Side-chain swaps in a minibinder against the protease Prp

The target is the ribosomal processing cysteine protease Prp from Lactobacillales.

Target sequence: MITGTFTRNNRGRIISIEITGHAGFGEEGEDIICAGISTLAYSVLNSIDSLAGFQPIVEIDEVEGGYLYAEMLEDLPQEKVNISQILLESLLVGFKTVKEEYPDYIKIRTINIEE

Starting binder: MSRSIRRLYFAFDDFARAVRRIARRIRRRRIGRRKAGRAIRLILKLLFFTLANFEILEASNPESRRFIRRFIRRVRRLFRLFRRVRRRARRRRR

The predicted pose of the binder on its target:
Amino acid sequence: MITGTFTRNNRGRIISIEITGHAGFGEEGEDIICAGISTLAYSVLNSIDSLAGFQPIVEIDEVEGGYLYAEMLEDLPQEKVNISQILLESLLVGFKTVKEEYPDYIKIRTINIEE
Amino acid sequence: MSRSIRRLYFAFDDFARAVRRIARRIRRRRIGRRKAGRAIRLILKLLFFTLANFEILEASNPESRRFIRRFIRRVRRLFRLFRRVRRRARRRRR
Repeated sequence: MITGTFTRNNRGRIISIEITGHAGFGEEGEDIICAGISTLAYSVLNSIDSLAGFQPIVEIDEVEGGYLYAEMLEDLPQEKVNISQILLESLLVGFKTVKEEYPDYIKIRTINIEE
Repeated sequence: MSRSIRRLYFAFDDFARAVRRIARRIRRRRIGRRKAGRAIRLILKLLFFTLANFEILEASNPESRRFIRRFIRRVRRLFRLFRRVRRRARRRRR
């Protein structure tokens, strides 16, 4: 199972994402759901750099895999926040699209925190 | 930046290989019809999202434009492959 966790602050802004686990689809390392989600996530993170003009703080487990964490920077101009939020919400749409077709392989979590 | 693009390349390469293997299994009827239909729908949606994201990256990244265009061509080839797979699967459902 892949778990995508979208953490939002009290204004509803996505401040971090965490992607953990393995979907088990296409066993033997042929996990199309995992590879597809990773492709979308990295594409979004690159787009934040290119379009919003900042680099999120990224942590991955390069040894075992199955872990990606990305955290947005604080104290950004509103324009950069707006651009990054559109891109992050687009990633969430991608997660929901996968869950629609394969509900047993992906879990979407939303954590709302006070900031 | 190059580290982040390298990770995208590896993730997409894994995805592209998985897509081709599923296409082969469907053509050879080694996946049940219901599973094949779900896989086709998911893959076409993921390819659509991937293509849209890569086109945005290409437009906003002139220094990596040529490299990103190679990914776009690969995504378009996979898209065409899976549209053909879907068409053939529909004809063989009888």

Nothing here is measured: every structure and outcome is a computed prediction.

Step 1. Binder S4, in helix 1, hydrogen-bonds to target N46. Does S4N disrupt association with the target? Prediction: No, association is about the same. A backbone hydrogen bond to N46 survives while the side-chain one goes, suggesting the latter is dispensable. The starting design remains the current lead.

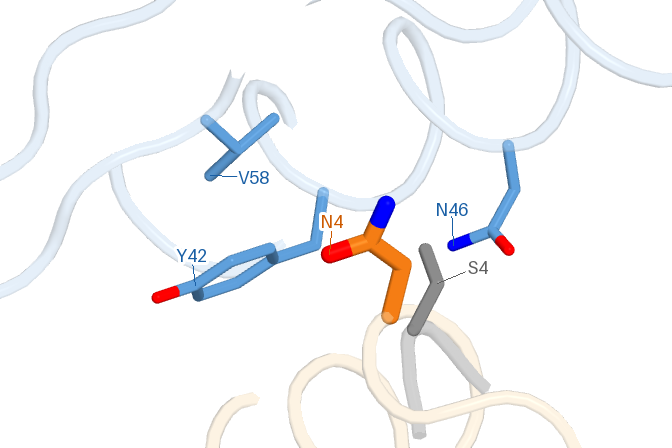
S4N near target Y42 and N46, with the old side chain gray, the new one orange and target residues blue. The close-ups each come from a single predicted structure, whose polar contacts are dashed; the discussion ignores those that don't recur across predictions.

Step 2. Binder F15, in helix 1, rests against target I32, A35 and G36. Does F15Y weaken or strengthen the binder's grip? Prediction: It weakens it greatly. Tyrosine keeps those neighbours, though binder R21 loses its salt bridge to target E30. The added hydroxyl probably suits this close, nonpolar patch poorly.

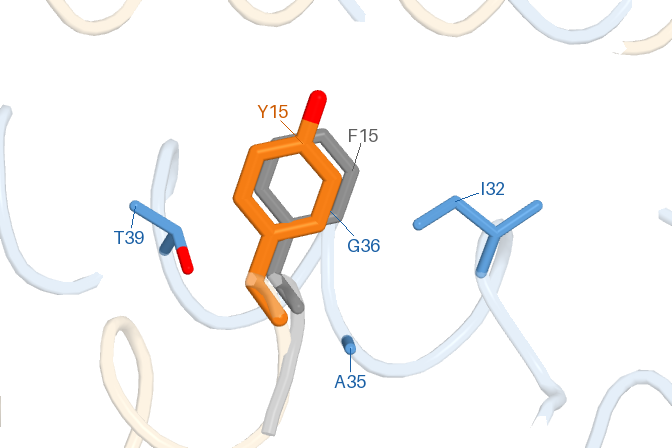
F15Y beside target I32, A35 and G36.

Step 3. Binder N53, in helix 2, touches target S43. What effect does N53V have on binding? Prediction: Very unfavourable, as binding suffers badly. Valine still meets S43, but binder F49 leaves target V93 and T97, and binder S60 leaves target L51. A side chain branching so near the backbone may unsettle the helix.

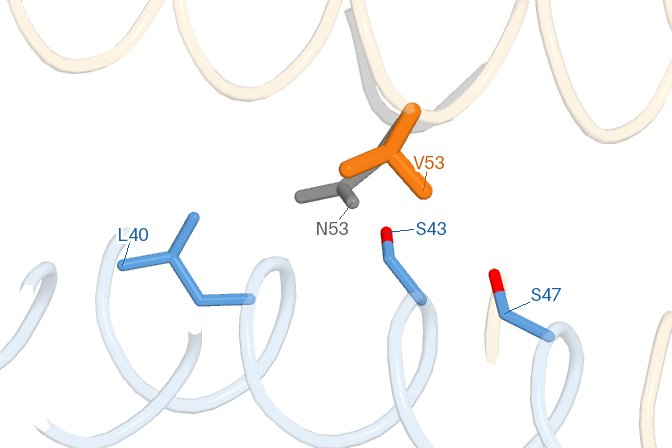
N53V with target L40, S43 and S47.

Step 4. Binder I22, in helix 1, leans on target I32. How does I22R stack up against the current lead on binding? Prediction: Ahead of it. Arginine retains I32 and forms a salt bridge with target E28. Binder R21 and R25 release target E30, and R21 pairs with target D31 instead. A long stem with a positive tip plausibly suits this acidic rim. I22R is carried forward.

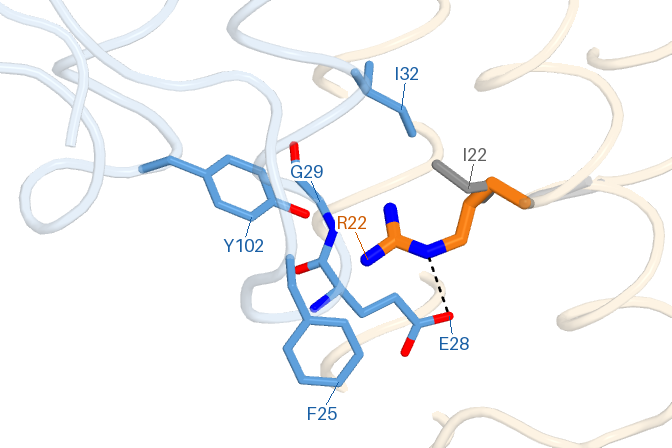
I22R among target E28, G29 and I32.

Step 5. Binder N53 meets target S43, while binder I68, in helix 3, has no lasting target contact. Should we expect N53L+I68V to boost binding? Prediction: No, expect a steep decline. Leucine reaches target L40, S43 and V44, and valine still has no steady partner. Binder F54 loses target T39, and binder S60 its hydrogen bond to target S50. Wider local contact may come at the expense of the overall fit, but neither swap can be blamed alone.

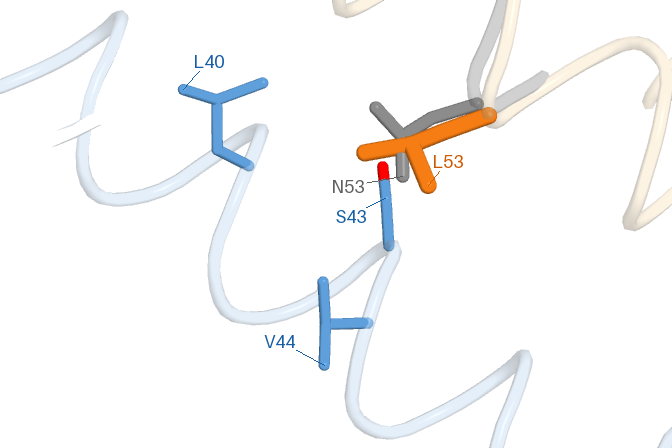
N53L against target L40, S43 and V44.

Step 6. Binder S60, at the end of helix 2, hydrogen-bonds to target S50 and touches target L51. Does S60T disrupt association? Prediction: Yes, severely. Threonine keeps L51, but the S50 bond passes to binder N61, and binder A39 loses its backbone bond to target Y102. The extra methyl may sit awkwardly at this helix end.

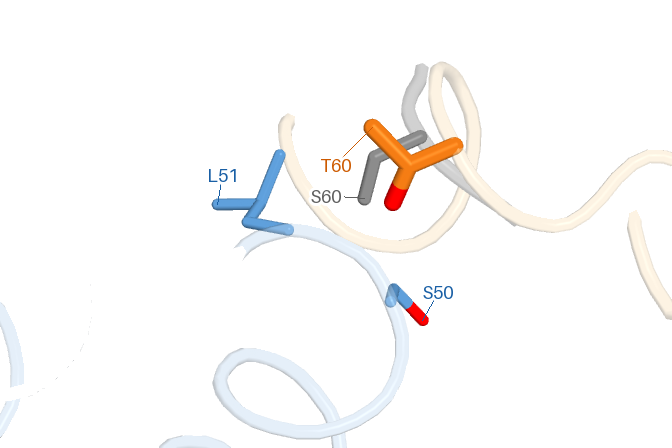
S60T beside target S50 and L51.

Step 7. Binder L8, in helix 1, nestles among target T39, Y42 and S43. Does L8W loosen or tighten the grip? Prediction: It loosens it greatly. Tryptophan meets Y42 and S43 but not T39, and hydrogen bonds from binder S4 to target N46 (through the backbone) and from binder S60 to target S50 vanish. The rigid ring is probably too bulky here.

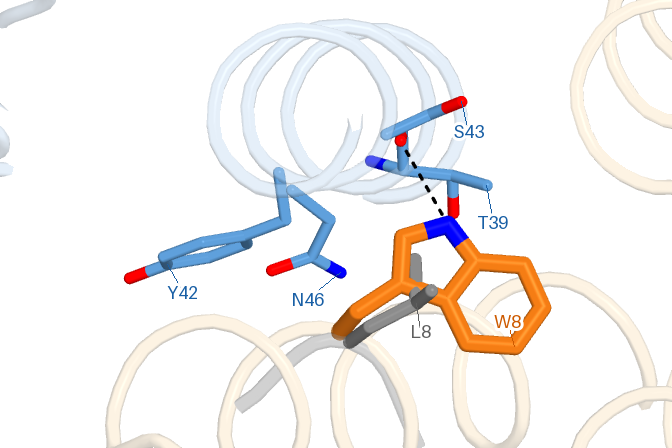
L8W with target T39, Y42 and S43.

Step 8. Binder A11, in helix 1, touches target S38 and Y42 and has a backbone hydrogen bond to target T39. How would you characterise the effect of A11S? Prediction: Strongly unfavourable for binding. Serine keeps that bond and lies against S38 and T39, but leaves Y42, while binder R21 loses its salt bridge to target D31. Burying a hydroxyl with no new bonding partner may be costly.

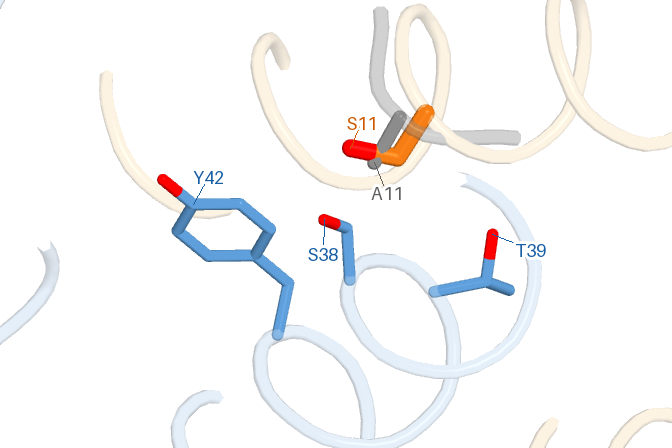
A11S near target S38, T39 and Y42.

Step 9. Binder T50, in helix 2, only grazes target T39 and L40. Where does T50M stand against the current lead on binding? Prediction: Ahead of it. Methionine settles onto target G36 and T39, and binder A11, V19 and F49 gain contact with target T39, I32 and G94, respectively. The longer, flexible chain probably fills a gap. T50M joins I22R in the current lead.

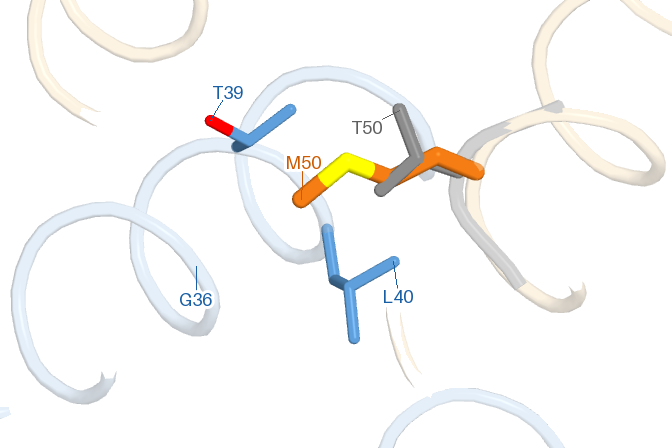
T50M beside target G36, T39 and L40.

Step 10. With M50 in the binder, its S60 still bonds to target S50 and touches target L51. Is S60T likely to boost binding now? Prediction: No, expect a decline. Threonine preserves both interactions, while contact with target S43 shifts from binder F54 to binder L57. A lost hydrogen bond therefore cannot explain both S60T results, and threonine's branched shape is a likelier common cause.

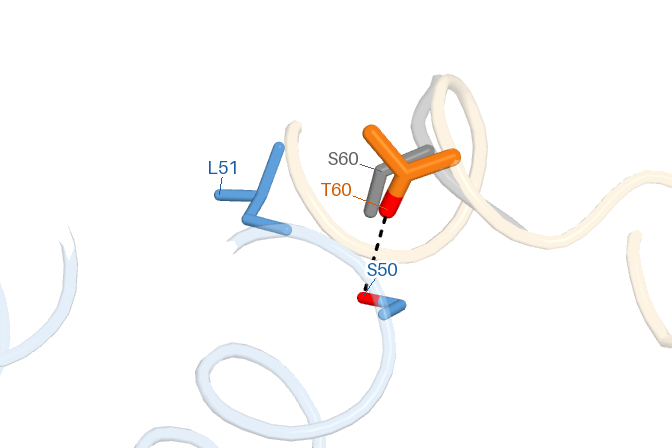
S60T with target S50 and L51.

Step 11. Binder F12, in helix 1, lies against target T39 and shares a backbone hydrogen bond with it. Does F12Y disrupt association? Prediction: Yes, association is impaired. Tyrosine keeps both interactions, and the bond to target S50 moves from binder S60 to binder N61. These contacts do not clearly explain the decline.

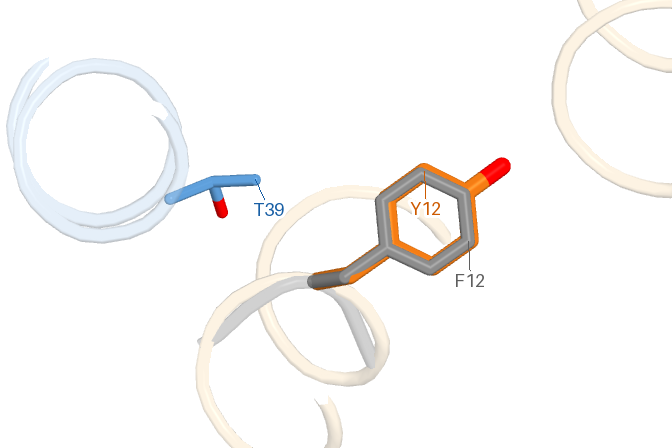
F12Y next to target T39.

Step 12. Binder A11 sits against target S38, T39 and Y42, and binder L57, in helix 2, against target N46. Does A11G+L57W weaken or strengthen the grip? Prediction: It weakens it sharply. Glycine merely brushes target A35 and T39, while tryptophan keeps N46 and bonds to target S50. Binder S4 loses its bonds to N46. A cavity or looser helix from glycine, crowding from tryptophan, or both could be responsible.

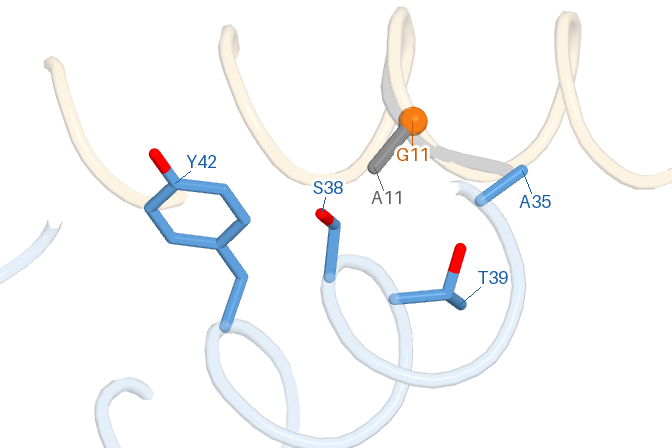
A11G among target A35, S38, T39 and Y42.

Step 13. The ring of binder F15 covers target I32, A35 and G36. What does F15M do to binding? Prediction: Binding suffers greatly. Methionine keeps A35 and G36 but misses I32, and binder F49 and N53 lose target L40 and S43, respectively. Together with F15Y, this suggests the patch prefers a flat, wholly nonpolar ring.

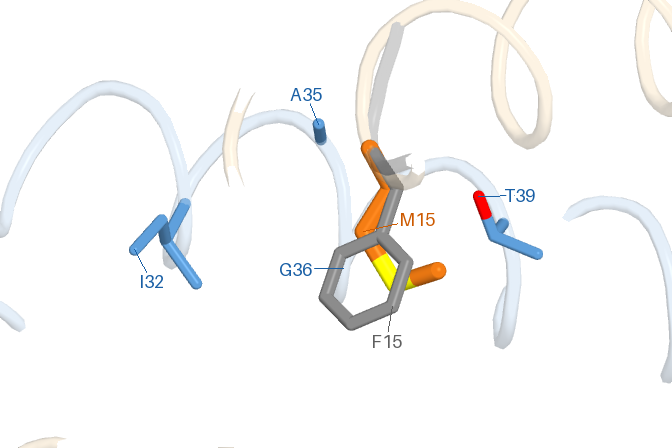
F15M with target I32, A35 and G36.

Step 14. Binder R7, in helix 1, lies along target Y42 and I60 and forms a salt bridge with target E62. Binder L8 touches target T39, Y42 and S43. How does R7L+L8M compare with the current lead on binding? Prediction: Roughly level. The E62 bridge and position 8's contact with T39 go, the other partners stay, and binder N53 now hydrogen-bonds to S43. The bridge seems dispensable, unless the swaps offset each other. Neither is kept.

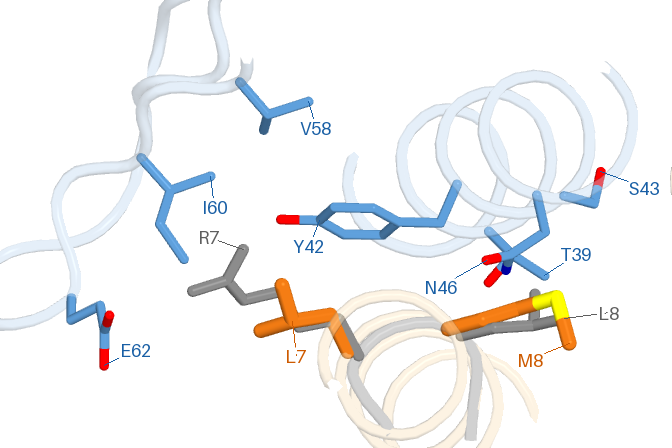
R7L+L8M near target Y42, S43, I60 and E62.

Step 15. Binder S4 still hydrogen-bonds to target N46. Should we expect S4N to boost binding alongside I22R+T50M? Prediction: No, expect essentially no change. As in step 1, only the backbone bond remains, so the serine hydroxyl apparently adds little. S4 stays.

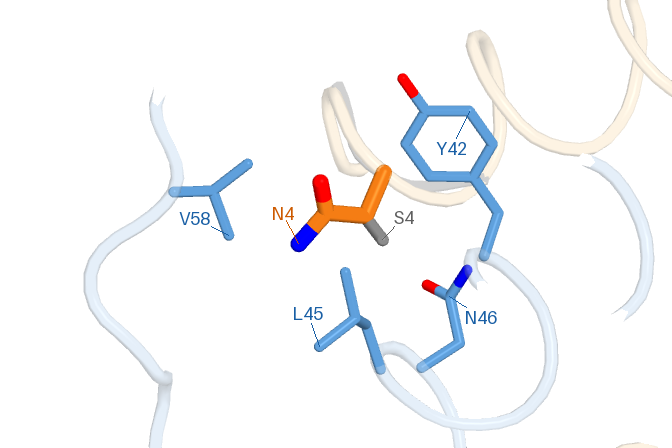
S4N beside target Y42, L45 and N46.

Step 16. Binder R7 engages target Y42, I60 and E62, and binder L8 meets target T39, Y42 and S43. Does R7K+L8M disrupt association? Prediction: No, it is essentially unaffected. Lysine keeps arginine's partners, salt bridge included, and methionine holds Y42 and S43, although binder S4 stops bonding to target N46. Similar charge and greasiness probably suffice. The current lead is unchanged.

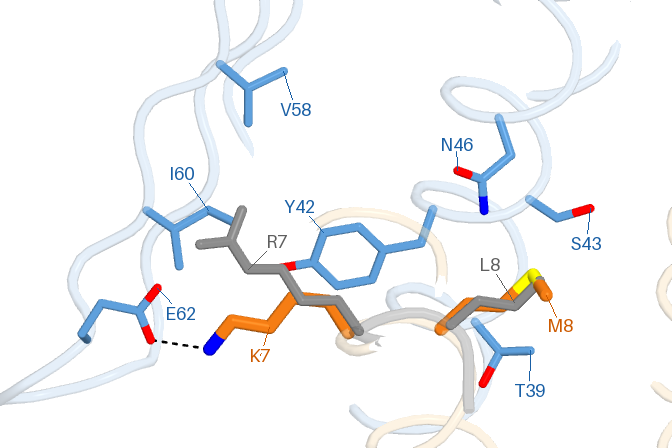
R7K+L8M with target Y42, S43, I60 and E62.

Step 17. Binder L57 rests on target N46. Does L57F loosen or tighten the grip? Prediction: It loosens it. Phenylalanine gains no new partner, while binder N53 leaves target S43 and binder N61 takes over the bond to target S50 from binder S60. The ring may nudge helix 2 aside, which would also fit step 12.

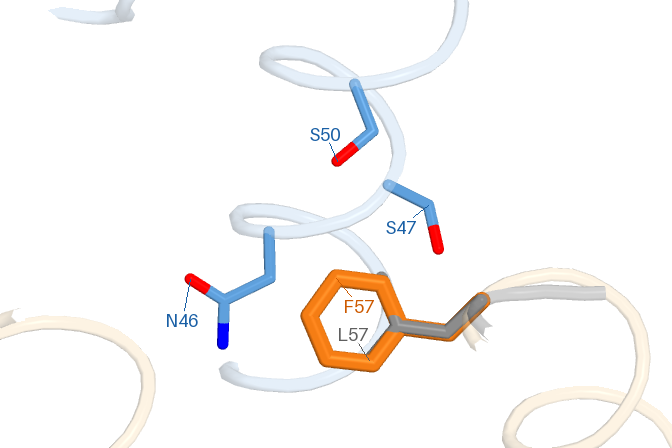
L57F near target N46, S47 and S50.

Step 18. Binder R41, in helix 2, forms a salt bridge with target E101. How would you characterise the effect of R41K? Prediction: Neutral, with binding about the same. Lysine keeps the bridge and also lies against E101, suggesting either positive side chain serves. R41 is retained.

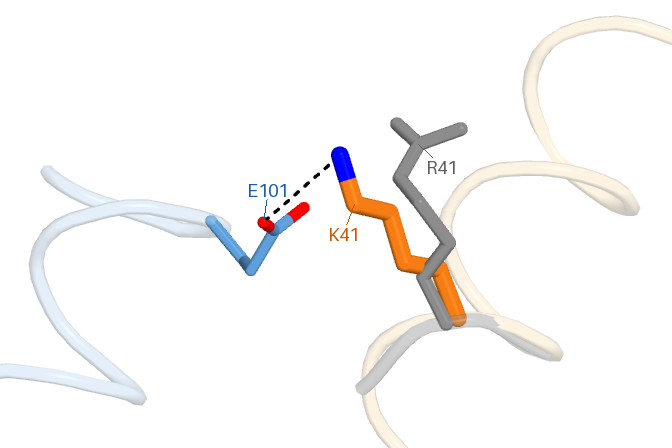
R41K next to target E101.

Step 19. Binder L8 touches target T39, Y42 and S43, and binder N53 also meets S43. How does L8M+N53Y stack up against the current lead on binding? Prediction: Ahead of it. Methionine holds Y42 and S43, while tyrosine spans target L40, S43 and V44 and hydrogen-bonds to target S90. That bond, which neither valine nor leucine makes, is a plausible source of the gain, but neither swap is tested alone. Both are carried forward.

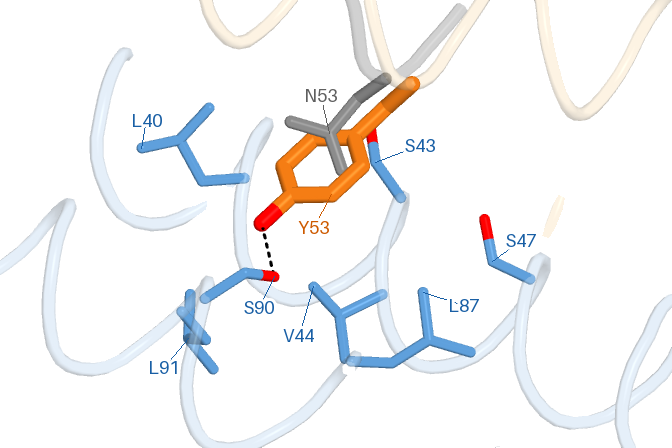
N53Y among target L40, S43, V44 and S90.

The best design overall carries L8M+I22R+T50M+N53Y. It is predicted to bind far better than the starting binder, and its interface is modelled with confidence.

Final binder: MSRSIRRMYFAFDDFARAVRRRARRIRRRRIGRRKAGRAIRLILKLLFFMLAYFEILEASNPESRRFIRRFIRRVRRLFRLFRRVRRRARRRRR

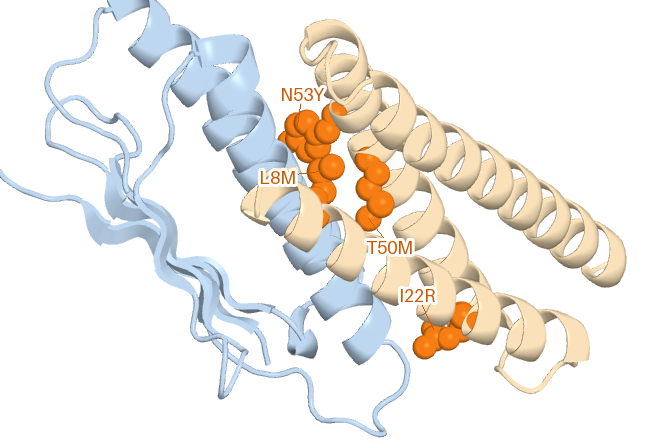
The whole final complex, with the target pale blue, the binder pale orange and side chains that differ from the start as orange spheres.

The predictions favour a binder whose first two helices form a snug, mostly nonpolar centre. On helix 1, that means a small alanine at 11 beside target S38 and T39, phenylalanine at 12 and 15, and leucine or methionine at 8. On helix 2, they favour methionine at 50, reaching target G36 and T39, and, in company with binder M8, tyrosine at 53, reaching target S90. Leucine at 57 and serine at 60 suit the end of that helix. Binder L42 and F49 also lie in the interface, though no step tests them.

At the rim, the predictions favour positive side chains facing the target's acidic residues, notably arginine at binder position 22 near target E28. Binder positions 4 and 41 tolerate the swaps tried, as does 7 when paired with L8M. The changes to avoid in the binder are added hydroxyls at 11, 12 and 15, loss of the ring at 15, bulky aromatics at 8 and 57, and side chains that branch next to the backbone at 53 and 60.